Mutating a minibinder against Regulator of RpoS

The target is Regulator of RpoS from Herbaspirillum, possibly a single domain of it: MNKTALIAASRADESRALTEWLAFNDIDIQTAGSGNGAIEQMTHGRPDIVLAQLSMDDMSGLRLAHYLKAHDGFSAVPVILLCRDEREMKLVNGQWPAFIFEAPLNQALISELKRELVN

The starting binder is: MSEEEEEVEELFERAQELMREYLGEEGTVKMEVPKTEGGREAAKKALRALIEILESAIKKEKEALEE

A model of the two together, with the target as the first chain:
């Protein structure tokens, strides 16, 4: 059974590299375009991990992380915050695990290698 | 550096190793160790989960190649 990751991101182009990277690894990817969308989606099934953009349109990923931790049904689901740069990392200010995910250098190559492996 | 901070860094290094092994990508993920006890606990939990996800994906990839 594949592991499931939920990506909460208001800016799809900023999360596309991560989504493609995880899909290449045969990880089931769920996406939500907002913090409230992620919460709603989790009522229908809890992922193994949540990756949330810090800067989303309706709420910050940090606020989402605290909400999930405070909600009994979701408090066991680990959350990692995705920051665009060091400036956003400083806004987290060490309150929650946060990563800077830079676009992979060879996304086109990764996609091509995946097609090659299928024959 | 405290024992908690060392553990978070070790888990992060393990996750980076798995990312590099599977995809050949490097230097694309940076992490700052959380300053609070609650943040460090959240980091360990999240990193262990990420490692499990990556190990599962690598294992499935290897099994597919061996068949």
């Amino acid at each position: 059974m594949n592991k499931t990751a939920l990506i909460a991101a208001s800016r799809a182009d900023e999360s596309r590299a991560l989504t493609e990277w995880l899909a290449f690894n045969d990880i089931d990817i769920q996406t939500a375009g907002s913090g409230n969308g992620a919460i709603e989606q989790m009522t229908h099934g809890r992922p193994d991990i949540v990756l949330a953009q810090l800067s989303m349109d309706d709420m910050s990923g940090l606020r989402l992380a605290h909400y999930l931790k405070a909600h009994d049904g979701f408090s066991a689901v680990p959350v990692i915050l995705l920051c665009r740069d060091e400036r956003e990392m400083k806004l987290v200010n060490g309150q929650w695990p946060a990563f800077i995910f830079e676009a992979p250098l060879n996304q086109a190559l990764i996609s091509e290698l995946k097609r090659e492996l299928v024959n | 550096m405290s024992e908690e901070e060392e553990e978070v860094e070790e888990l992060f290094e393990r996750a980076q190793e798995l990312m590099r092994e599977y995809l050949g990508e490097e230097g694309t993920v940076k992490m700052e160790v959380p300053k609070t006890e609650g943040g460090r606990e959240a980091a360990k939990k999240a990193l262990r989960a990420l490692i499990e996800i990556l190990e599962s994906a690598i294992k499935k990839e290897k099994e597919a190649l061996e068949e």

All structures and binding effects described here are computed rather than measured.

1. Q: Tyr22, in the binder's first helix, rests against target Asn25 and hydrogen-bonds to it. Does p.Tyr22Val show enhanced predicted affinity over the starting design? A: Yes, enhanced. Val22 packs against target Trp21, while binder Leu54 loses that ring and binder Ala57 meets target Ile27. A compact nonpolar side chain probably fits better beside the tryptophan. This mutant becomes the parent, the design that further mutations build on.

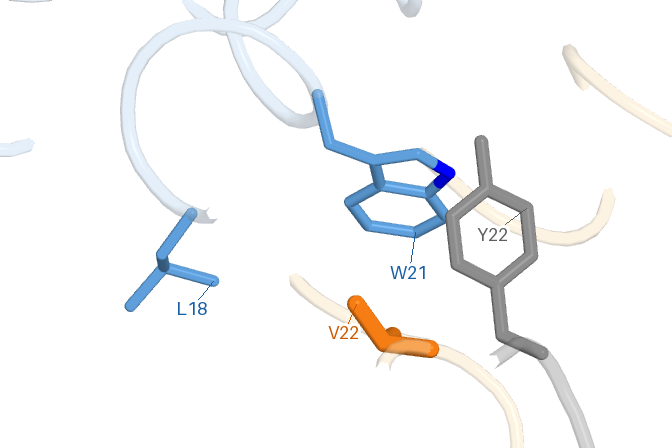
The p.Tyr22Val site, with the old binder overlaid on the new pose, shows the old side chain in gray, the new in orange, and target Leu18 and Trp21 in blue. Each close-up shows one of several predicted models, with close polar atoms joined by dashes; the text counts only contacts that most of the models share.

2. Q: Ala43, in the binder's second helix, sits against target Pro97. Would you expect p.Ala43Glu to push affinity up or down? A: Down, in the prediction. Glu43 still touches Pro97, but binder Ala42 loses target Trp96, and binder Thr28 loses its backbone hydrogen bond to target Glu102. A larger, charged group may be awkward on this nonpolar spot. The parent stays.

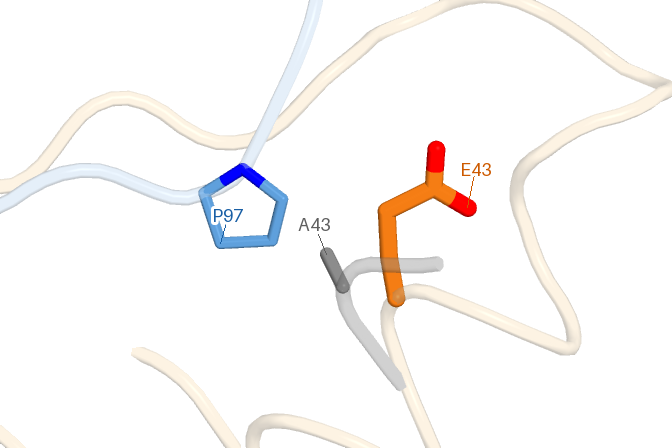
The p.Ala43Glu mutation is shown beside target Pro97.

3. Q: Binder Ala42, also in the second helix, contacts target Trp96 and Pro97. Does p.Ala42Glu weaken or strengthen the modelled association? A: It strengthens it. Glu42 keeps both neighbours and reaches target Lys69 to form a salt bridge, a charge pairing that likely explains the gain. This mutant is the new parent.

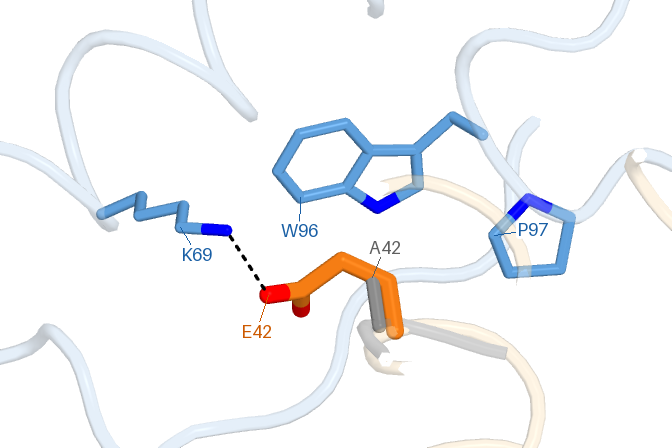
The p.Ala42Glu mutation is shown with target Lys69, Trp96 and Pro97.

4. Q: Thr28, in the binder's loop, leans on target Glu102 and shares a backbone hydrogen bond with it. Does p.Thr28Ser show enhanced computed affinity over the parent? A: No, diminished. Serine preserves the hydrogen bond but loses the packing, which suggests that threonine's extra methyl group is useful here. Thr28 stays.

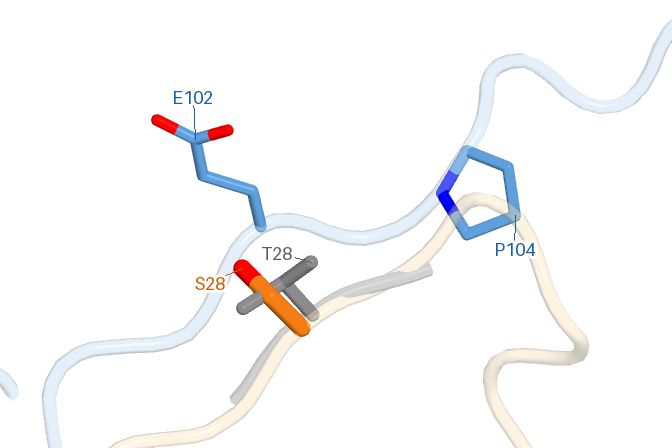
Target Glu102 and Pro104 appear alongside p.Thr28Ser.

5. Q: Ile58, in the binder's second helix, lies against target Trp21. Does p.Ile58Val push predicted affinity up or down? A: Down, by a large margin. Valine, one carbon shorter, only grazes the ring, so isoleucine's full reach appears important for covering it. The parent keeps Ile58.

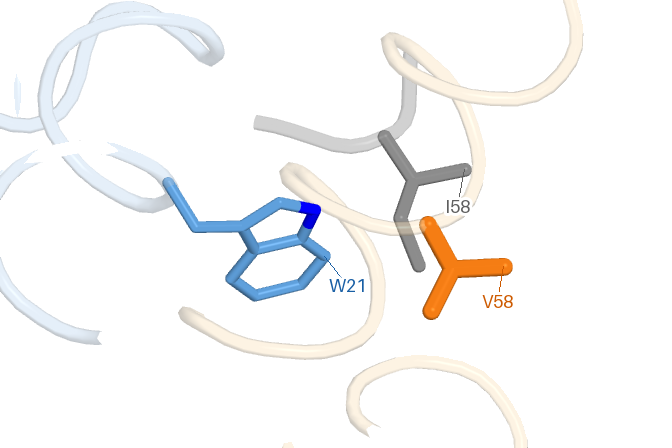
The p.Ile58Val mutation is shown next to target Trp21.

6. Q: Binder loop residue Glu26 has no lasting contact with the target. Does p.Glu26Pro weaken or strengthen the predicted association? A: It weakens it greatly. Proline finds no stable partner either, and binder Met19, Ile53 and Ile58 lose target Leu18, Leu22 and Trp21, respectively. Its constrained backbone may reshape the loop and shift both helices. The mutation is dropped.

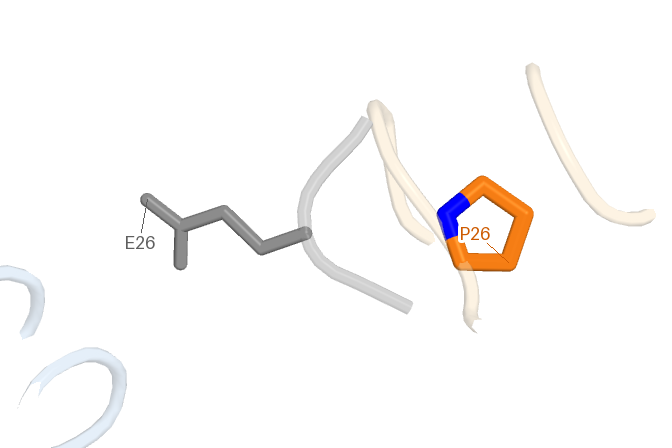
The p.Glu26Pro site is shown with the old binder overlaid on the new pose and no target residue near enough to draw.

7. Q: Starting from the same unpartnered binder Glu26, does p.Glu26Met show enhanced modelled affinity over the parent? A: No, diminished. Met26 reaches target Phe101, but binder Met19, Leu50 and Ile53 part from target Leu18, Ile80 and Leu22, respectively. The new hydrophobic contact may pull the loop away from an arrangement that suits the wider interface. Glu26 stays.

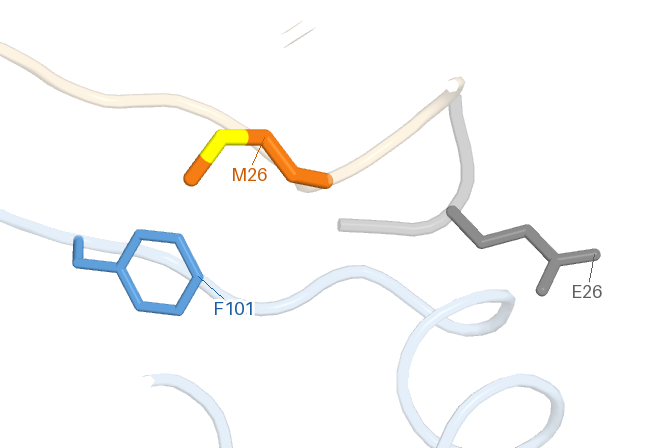
Target Phe101 is drawn with p.Glu26Met, the old binder superimposed on the new pose.

8. Q: Ser56, in the binder's second helix, just brushes target Ile27. Would you expect p.Ser56Glu to move affinity up or down? A: Up, and the predicted gain is large. Glu56 packs against target Lys3 and Ile27, while binder Leu23 picks up target Ala17 and Trp21. The longer side chain probably fills a gap, and its charge may suit the nearby lysine. This mutant becomes the parent.

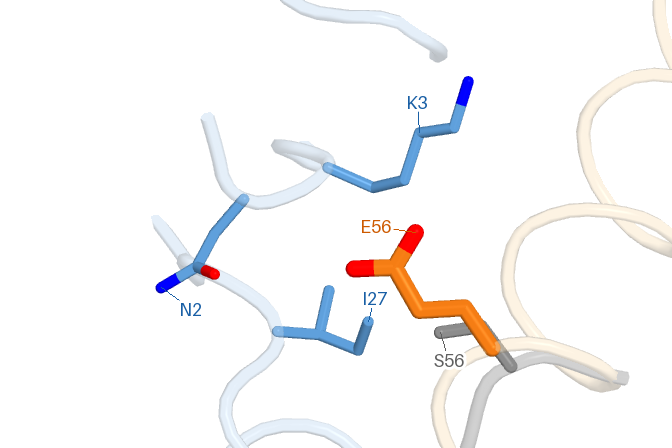
The p.Ser56Glu mutation is shown with target Asn2, Lys3 and Ile27.

9. Q: Binder Val22 contacts target Trp21 from the first helix. Does p.Val22Leu weaken or strengthen the computed association? A: It weakens it. Leu22 meets target Phe24 instead, and binder Leu23 loses target Ala17 and Leu18. Like tyrosine, leucine may be too large to settle beside Trp21 as valine does. Val22 is retained.

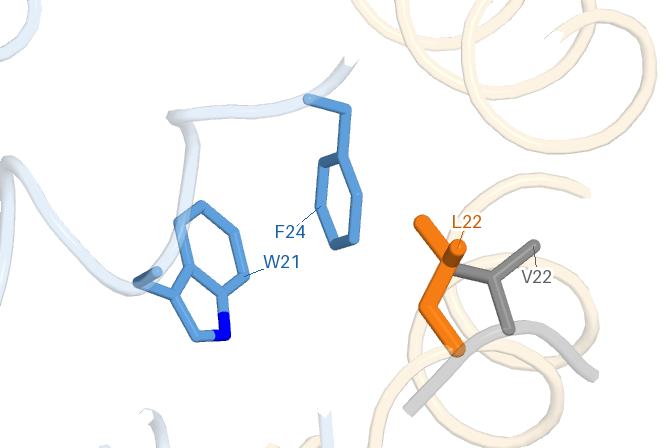
Target Trp21 and Phe24 appear alongside p.Val22Leu.

10. Q: Binder loop residue Lys30 forms a salt bridge with target Glu86, touches target Glu102 and pairs its backbone with target Ile100. Does p.Lys30Arg show enhanced predicted affinity over the parent? A: No, comparable. Arginine keeps the backbone hydrogen bond and forms salt bridges with both glutamates. Either positive side chain seems to satisfy this acidic patch, and the parent is unchanged.

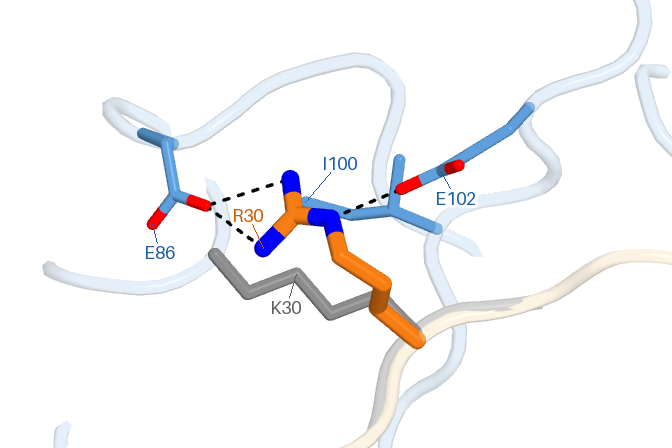
The p.Lys30Arg mutation is shown with target Glu86, Ile100 and Glu102.

11. Q: Ala46, in the binder's second helix, rests on target Ile80. Does p.Ala46Gly push modelled affinity up or down? A: Neither direction, it seems. Glycine only skims target Ile49, Pro78 and Ile80, and binder Lys45 loses its hydrogen bond to the backbone of target Ser75. The alanine methyl apparently contributes little overall. The parent stays.

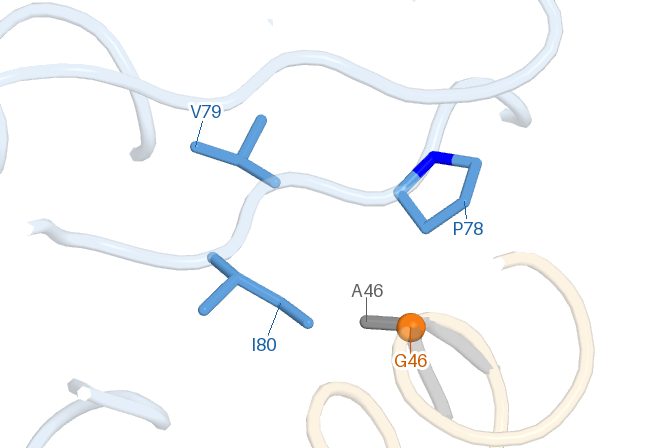
Target Pro78, Val79 and Ile80 are drawn around p.Ala46Gly.

12. Q: In the current parent, binder loop residue Glu26 touches target Ala17. Does p.Glu26Pro weaken or strengthen the predicted association in this setting? A: It weakens it, again severely. Pro26 holds no steady contact, binder Leu23 loses target Ala17 and Leu18, and binder Met19 also loses Leu18. A similar result in two parents supports the idea that proline distorts this loop. Glu26 remains.

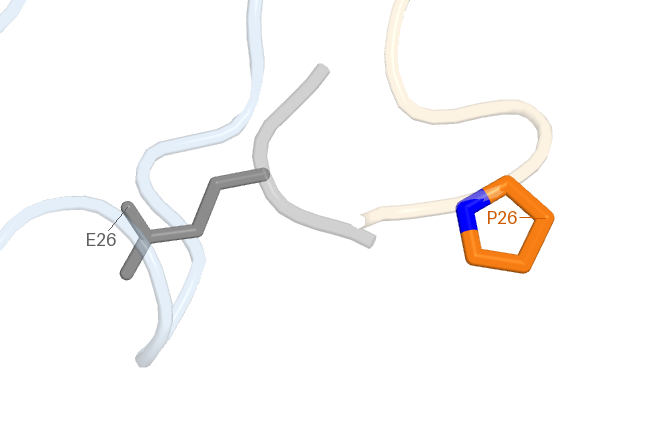
This view of p.Glu26Pro superimposes the old binder on the new pose, with no target residue within drawing range.

13. Q: Gly39, in the binder's second helix, makes only glancing contact with target Gln95 and Pro97. Does p.Gly39Asn show enhanced computed affinity over the parent? A: No, sharply diminished. Asn39 packs against Gln95 and hydrogen-bonds to its backbone, but binder Phe12 and Met19 both lose target Phe99. Making room for a side chain may tilt the binder off that ring. Gly39 is kept.

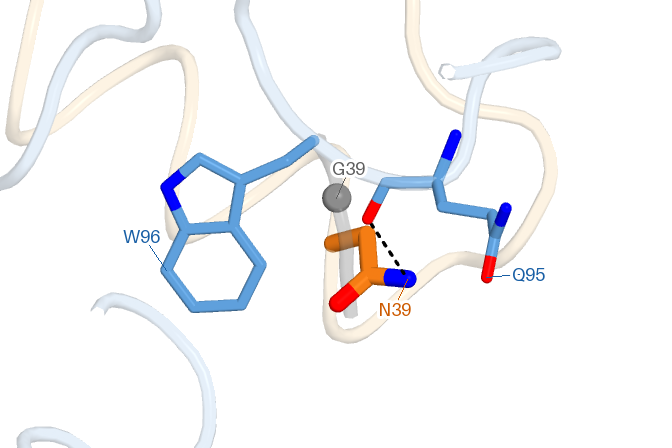
The p.Gly39Asn mutation is shown beside target Gln95 and Trp96.

14. Q: Binder loop residue Val29 lies against target Phe99 and Phe101. Would you expect p.Val29Phe to send affinity up or down? A: Down, as modelled. Phe29 touches the same rings, but binder Phe12 and Met19 lose contact with target Phe99. The bulkier residue probably crowds out its neighbours, and the parent keeps valine.

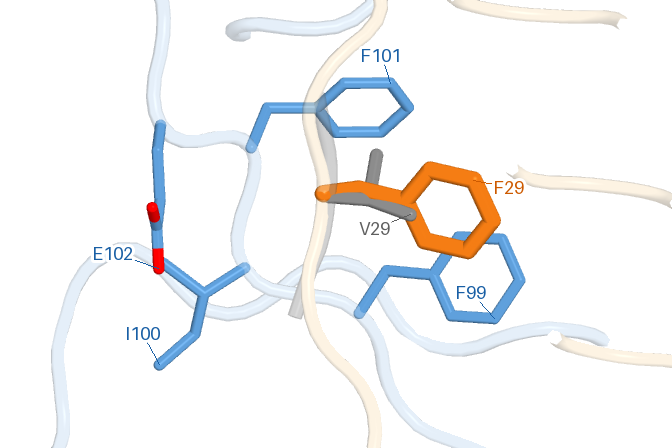
Target Phe99, Ile100, Phe101 and Glu102 appear with p.Val29Phe.

15. Q: Glu52, in the binder's second helix, forms a salt bridge with target Lys3. Does p.Glu52Asp weaken or strengthen the predicted association? A: It does neither. The shorter aspartate has no persistent target contact, so the bridge seems dispensable, perhaps because binder Glu56 also lies against that lysine. The parent is unchanged.

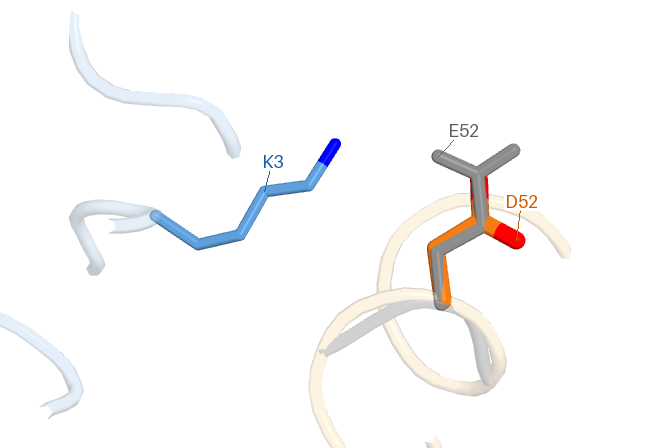
The p.Glu52Asp mutation is shown with target Lys3.

16. Q: Leu47, in the binder's second helix, contacts target Phe99. Does p.Leu47Phe show enhanced modelled affinity over the parent? A: No, diminished. Phe47 touches target Pro97 as well as Phe99, but binder Phe12 and Met19 come away from Phe99. Extra bulk likely disturbs an already well-filled cluster. The mutation is not kept.

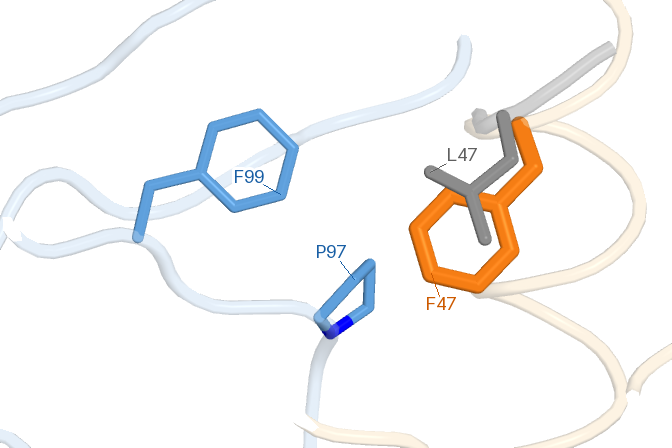
Target Pro97 and Phe99 are drawn beside p.Leu47Phe.

The best design overall is mutant 8, which carries p.Tyr22Val, p.Ala42Glu and p.Ser56Glu. It is predicted to bind far better than the starting design, and its interface is modelled with confidence.

Its sequence is: MSEEEEEVEELFERAQELMREVLGEEGTVKMEVPKTEGGREEAKKALRALIEILEEAIKKEKEALEE

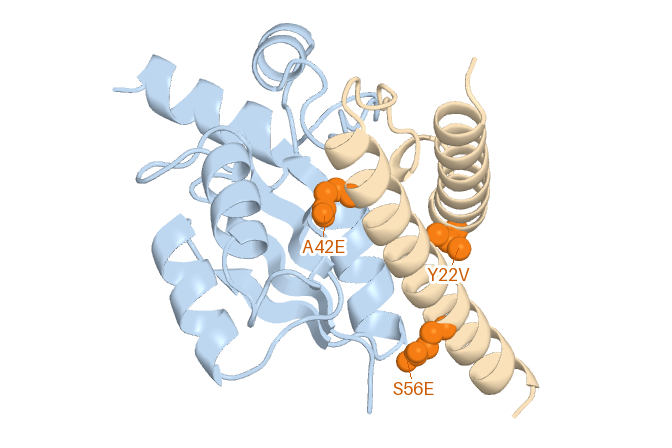
The whole final complex shows the target in pale blue and the binder in pale orange, with side chains that differ from the start as orange spheres.

Against this target, the predictions favor closely fitted nonpolar side chains around two aromatic residues. Target Phe99 is covered by binder Phe12, Met19, Val29, Met31, Leu47 and Leu50, while the binder's contacts with target Trp21 include Val22, Leu23 and Ile58. Size matters in both directions: compact valine is preferred at binder position 22, and the longer isoleucine at 58. Between the helices, binder Thr28, Lys30 and Lys35 make backbone hydrogen bonds to target Glu102, Ile100 and Gly94, respectively, with threonine preferred over serine at 28.

Around those patches, the predictions favor glutamate at binder positions 42 and 56, beside target Lys69 and Lys3. They accept lysine or arginine at 30, alanine or glycine at 46, and either acidic residue at 52. They disfavor proline at 26 and asparagine at 39 strongly, and also methionine at 26, glutamate at 43 and phenylalanine at 29 or 47. Several of these add a local contact while others disappear, so a new interaction is best judged by what happens across the whole interface.